# A minibinder against a Bacteroidota sigma-70 factor

A tryptophan, the second of an adjacent pair in a greasy helical stretch, is the most distinctive residue of this site on RNA polymerase sigma-70 factor from Bacteroidota. All structures and binding outcomes here are computed, and none is measured.

Target sequence: MTDPTDEELLTALQRGEEWALDRLFRTHYTYLCQVVFRVLPDRNTAEDLVQEVFLAVWRKRDRLRVEQSVRAYLRRAAVNRTLNYIRDQKLIVDDETALPADLSSSEVDIVQQLEAAELAQEIEIAIAALPERCRLIFGLSRFEQLSNKAIAKELGLSIKTVENQMTRALKLLRDRLTPFFFWWFCLLTTALGLIVSQPTCTT

Starting minibinder, 81 residues: GSGRILFILPFEEGSPVDFLIVFADEDGNLYILVKTKDGKFLFYRMIKGKKEPEEITKEEYIEKVKEFDPDYVEFVKKLLQ

Target residues are always labelled as such, and all others belong to the binder.

## The first strands and the loop before helix 2

Engineered into the starting design, F7L greatly tightens predicted binding. With phenylalanine at this strand 1 position, the binder cannot be placed reliably on the target. Leucine settles against target I123, L177 and F181, suggesting that the aromatic ring is too bulky for this hydrophobic patch. This becomes the working design.

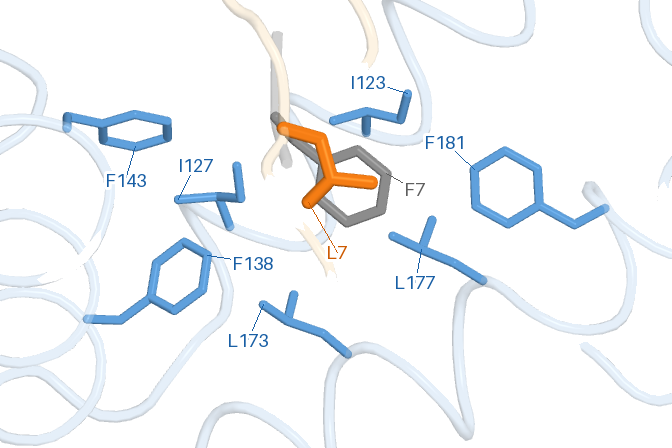
F7L near target I123, L177 and F181, with the old side chain gray, the new one orange and target residues blue. Here and below, any dashes link polar atoms that lie close in one sampled model; the text follows the consensus of the predictions, so the two can differ.

With V22I+F68I, modelled binding rises, and both mutations are carried forward. On strand 2, residue 22 stays against target F181 and trades target I123 for target W184, the site's tryptophan. Residue 68 only grazes target R71 either way. Other contacts shift, including a new salt bridge from D69 to target R75, and neither mutation can be credited alone.

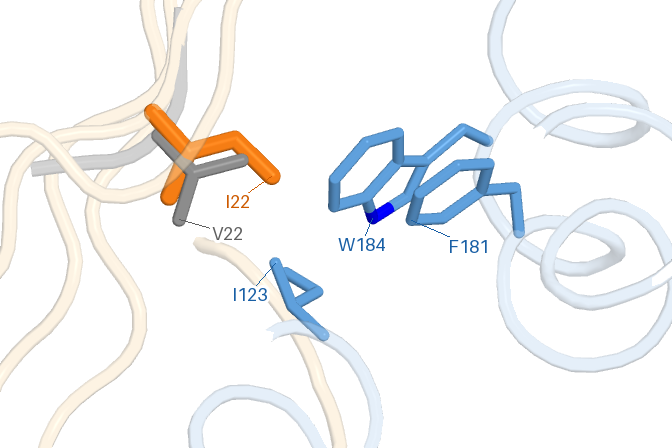
V22I beside target I123, F181 and W184.

For D69Y, the predicted consequence is much worse binding. The loop aspartate pairs with target R71 and R75, whereas tyrosine finds no lasting partner. I5 and Y72 also lose their hold on target F143, so the negative charge probably anchors this whole region.

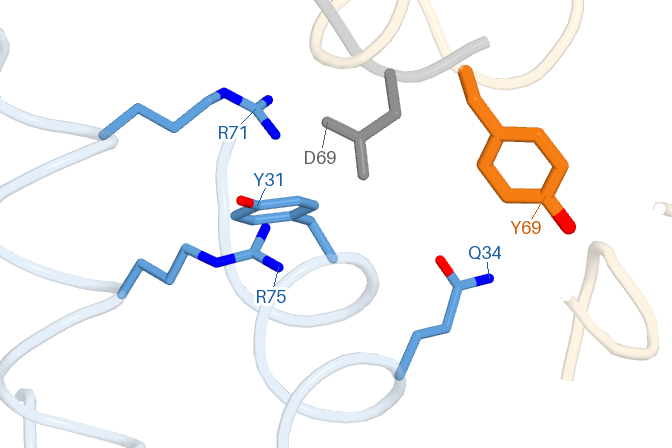
D69Y near target R71 and R75.

If I5L is introduced, the computed verdict is improvement, and it joins the working design. Both isomers rest on target F143 and make a backbone hydrogen bond to target R38. R4 no longer sits close to that arginine, which may ease repulsion, but the contacts of residue 5 itself do not explain the gain.

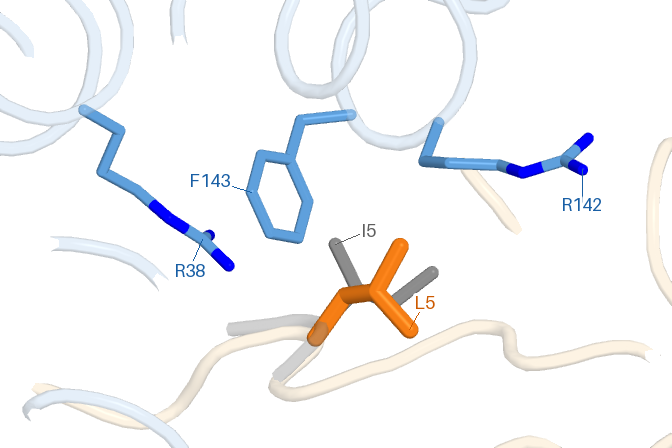
I5L among target R38, R142 and F143.

## The face of the sheet

T36S+Y44Q is predicted to be a neutral change and is not kept. On strand 3, residue 36 moves from target L192 to target L188. On strand 4, residue 44 gives up target L188 and hydrogen-bonds to target W184. New packing by P16 and V34 may help offset the smaller side chains.

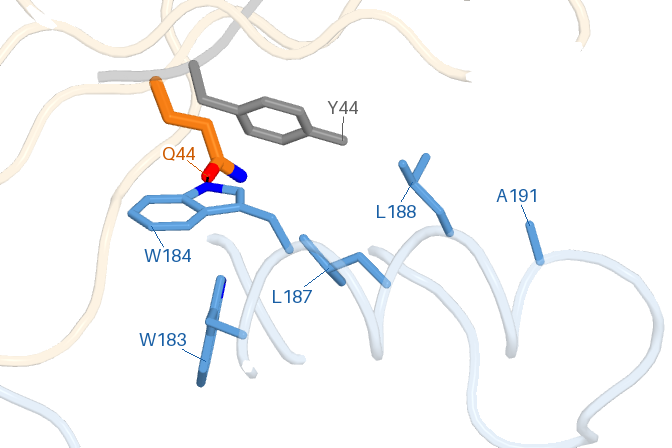
Y44Q beside target W184 and L188.

Built into the working design, M46G+Y72D greatly loosens predicted binding. M46 lies against target E115, A116 and W184, a surface that glycine hardly reaches. Y72, on helix 2, packs against target F143 and Q145 and hydrogen-bonds to target R75 and the backbone of target F143. Aspartate offers only a salt bridge to target R75. Either loss of packing could be responsible.

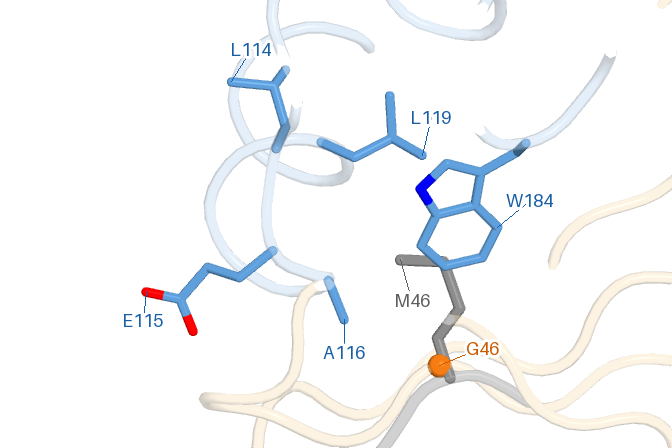
M46G near target E115, A116 and W184.

With I8D, modelled binding holds steady, and I8 stays. Aspartate keeps this strand 1 position against target R142 and adds a salt bridge to it. The cost of stripping water from the charges may cancel the benefit of pairing them.

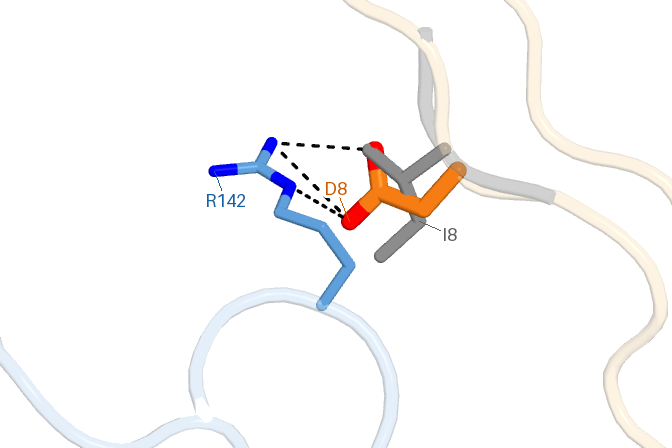
I8D beside target R142.

For L7G, the prediction is that binding holds. Glycine gives up target I123, L177 and F181, but L9 moves onto target I123 and L177 and appears to compensate. The earlier gain from F7L may therefore owe more to removing phenylalanine than to adding leucine. The working design retains L7.

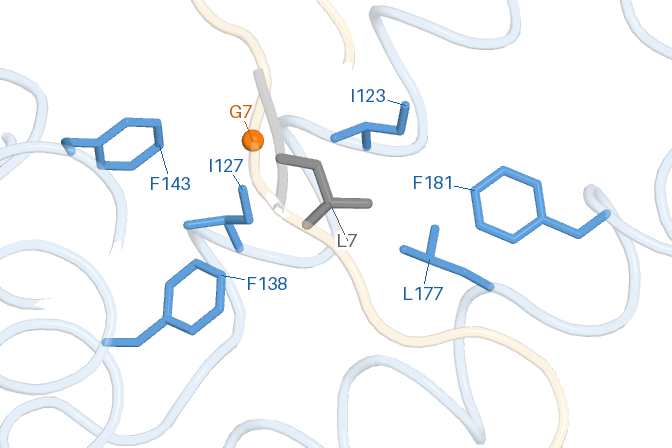
L7G among target I123, F143, L177 and F181.

## Helix 2 and the neighbouring strands

If D71E is introduced, no real change in binding is expected, and it is not adopted. The longer acid leans on target R75 instead of hydrogen-bonding to target Y31. D69 picks up that bond, which may explain the tolerance.

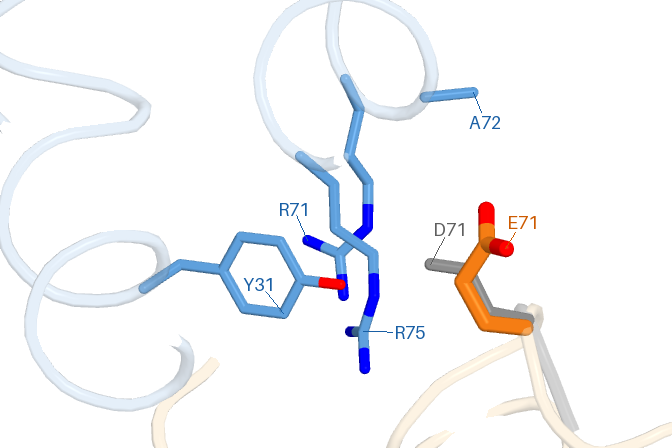
D71E near target Y31 and R75.

I32V is probably neutral, according to the model, and is set aside. Valine is a carbon shorter but still reaches target W184 from strand 3, so either branched hydrophobic side chain seems sufficient.

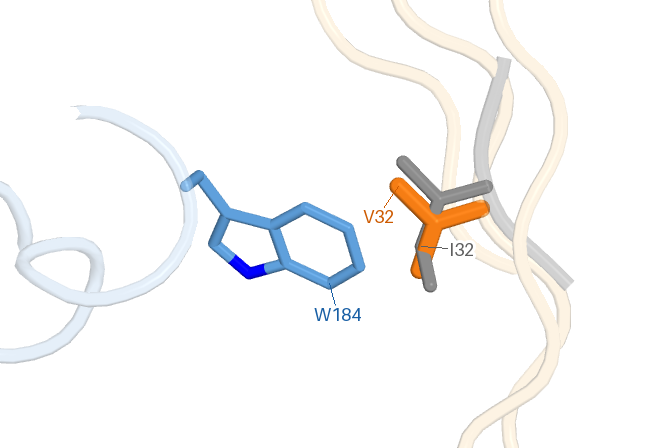
I32V beside target W184.

Added to the working design, L20V+Y72D loosens predicted binding. On strand 2, valine falls short of target F181, which leucine touches. Aspartate again swaps the tyrosine's packing and hydrogen bonds for a salt bridge to target R75. Both designs containing Y72D fare worse, which casts suspicion on it, although neither isolates it.

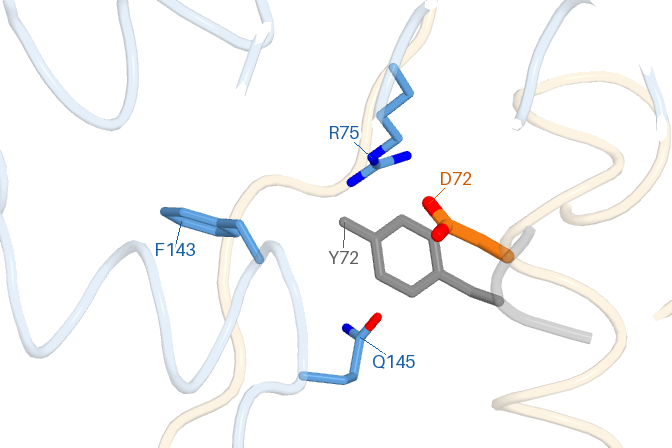
Y72D near target R75, F143 and Q145.

With S2A+D71S, computed binding stays level, and neither mutation is kept. Residue 2 only brushes target Q34 in either form. S71 drops the hydrogen bond to target Y31 and D69 again takes it over, suggesting that position 71 need not be acidic.

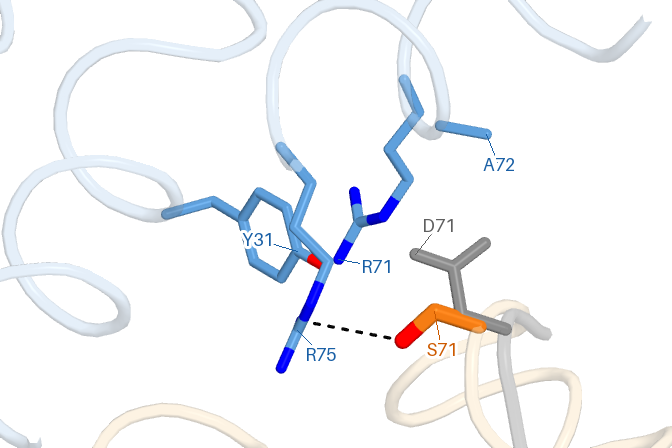
D71S near target Y31 and R75.

For L5W+D69L, predicted binding worsens sharply, and no reliable placement of the binder remains. Tryptophan may crowd the space that L5 fills by target R38 and F143, while leucine at 69 cannot pair with target R71 and R75. The two effects cannot be separated here.

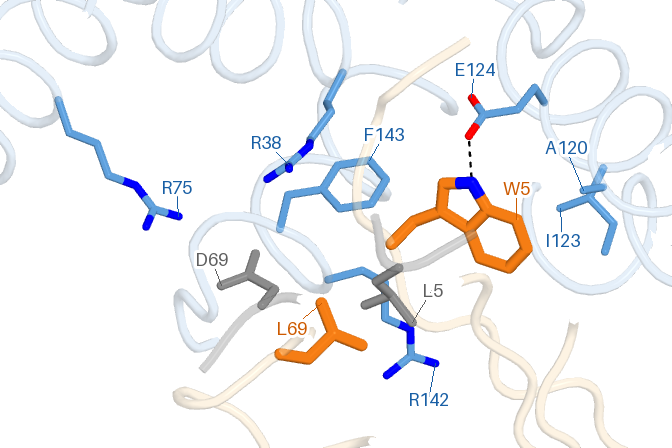
L5W+D69L with target R38, R75 and F143.

## The binder's N-terminal end and loops

If S2H is introduced, the computed verdict is no change. Histidine turns a glancing contact with target Q34 into a hydrogen bond, but a bond so near the chain end may be too mobile to add much. S2 stays.

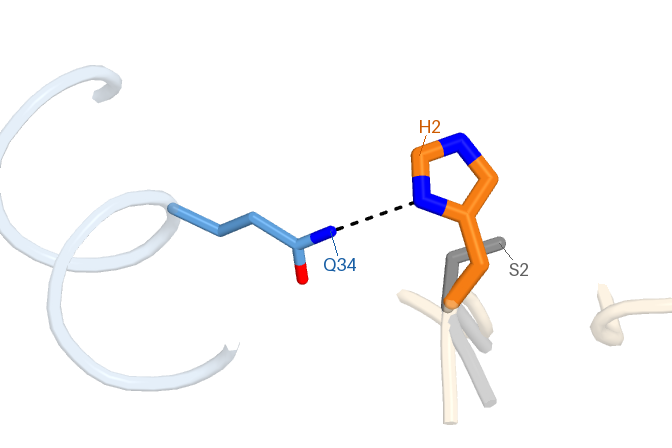
S2H beside target Q34.

L5K is predicted to make a far worse binder. Where leucine sits against target F143, lysine leaves the complex without a dependable arrangement. A positive charge probably suits neither that aromatic ring nor the nearby target R38 and R142.

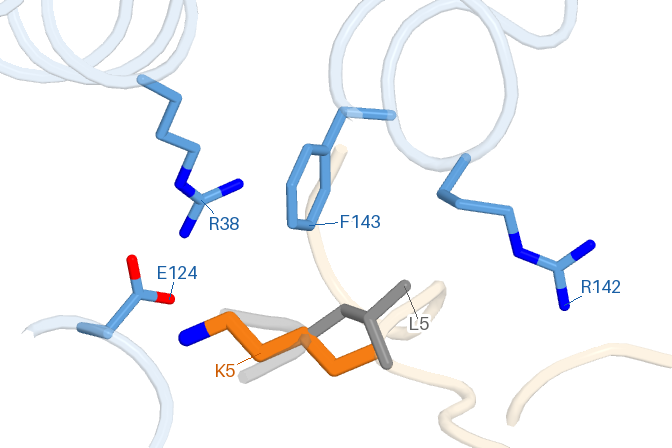
L5K among target R38, E124, R142 and F143.

Engineered into the working design, G49A preserves predicted binding and is not carried forward. The loop loses the backbone hydrogen bond from residue 49 to target E115, while K48 gains main-chain bonds with target A116 and A117. The loop seems able to grip this segment in more than one way.

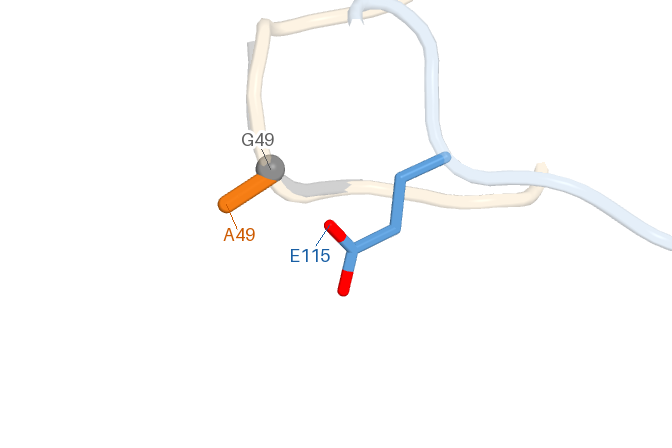
G49A beside target E115.

With F11Y+L30T, modelled binding drops. F11 lies on target F181 and F185. Tyrosine keeps the latter but leaves the former, touching target R174 and hydrogen-bonding to target T178. On strand 3, residue 30 shifts from target A116 and L119 to target A120, and M46 and G49 let go of target E115. Both mutations add polarity to hydrophobic contacts, and either may be at fault.

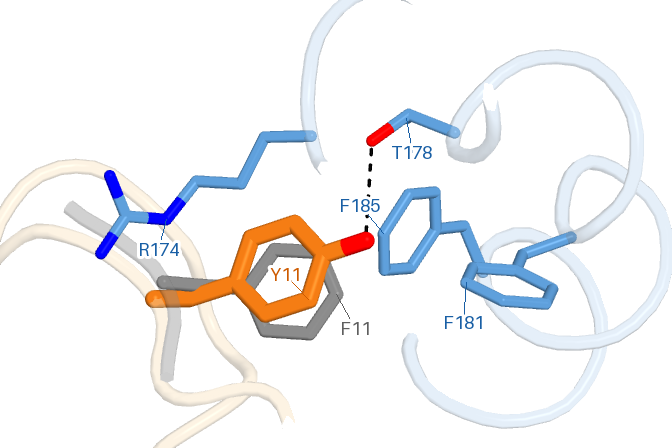
F11Y among target R174, T178, F181 and F185.

For K51M, the expected consequence is much weaker binding. The loop lysine lies along target Q113, L114 and E115, whereas methionine makes no persistent contact and the binder sits differently. Attraction to target E115 may help position the lysine, although no salt bridge is seen.

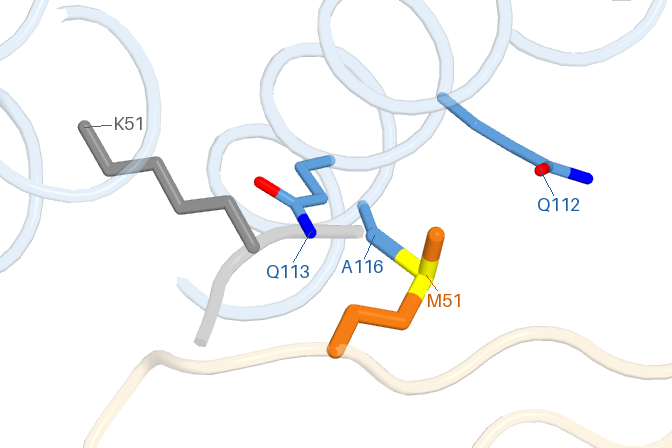
K51M near target Q112, Q113 and A116, with the old binder laid onto the new pose.

## The whole interface

The best design overall is the start plus I5L+F7L+V22I+F68I. It has a confidently modelled interface and is predicted to bind far better than the start.

Final sequence: GSGRLLLILPFEEGSPVDFLIIFADEDGNLYILVKTKDGKFLFYRMIKGKKEPEEITKEEYIEKVKEIDPDYVEFVKKLLQ

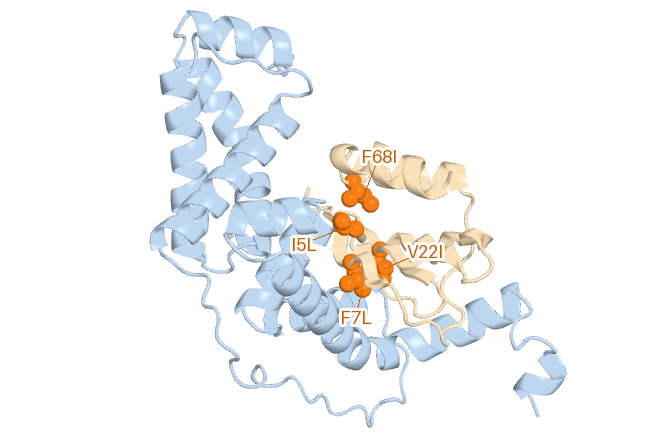
The final complex, with the target pale blue, the binder pale orange and side chains that differ from the start as orange spheres.

The predictions favor a hydrophobic sheet face, with leucine at 5 against target F143 and something smaller than phenylalanine at 7. F11, L20 and I22 cover target F181, L30 meets target L119, and M46 and an isoleucine or valine at 32 meet target W184. Around this face, they favor an acid at 69 for target R71 and R75, lysine at 51 along target Q113 to E115, and probably tyrosine at 72. Support for positions 11, 20, 22, 30, 46 and 72 comes only from paired mutations.

Positions 2, 8, 36, 44, 49 and 71 tolerate the substitutions tried, and new polar contacts there bring no predicted gain. The changes to avoid are a positive charge at 5, phenylalanine at 7, replacing D69 or K51 with an uncharged, greasy side chain, and probably shrinking or adding polarity to the side chains at 11, 20, 30 and 46.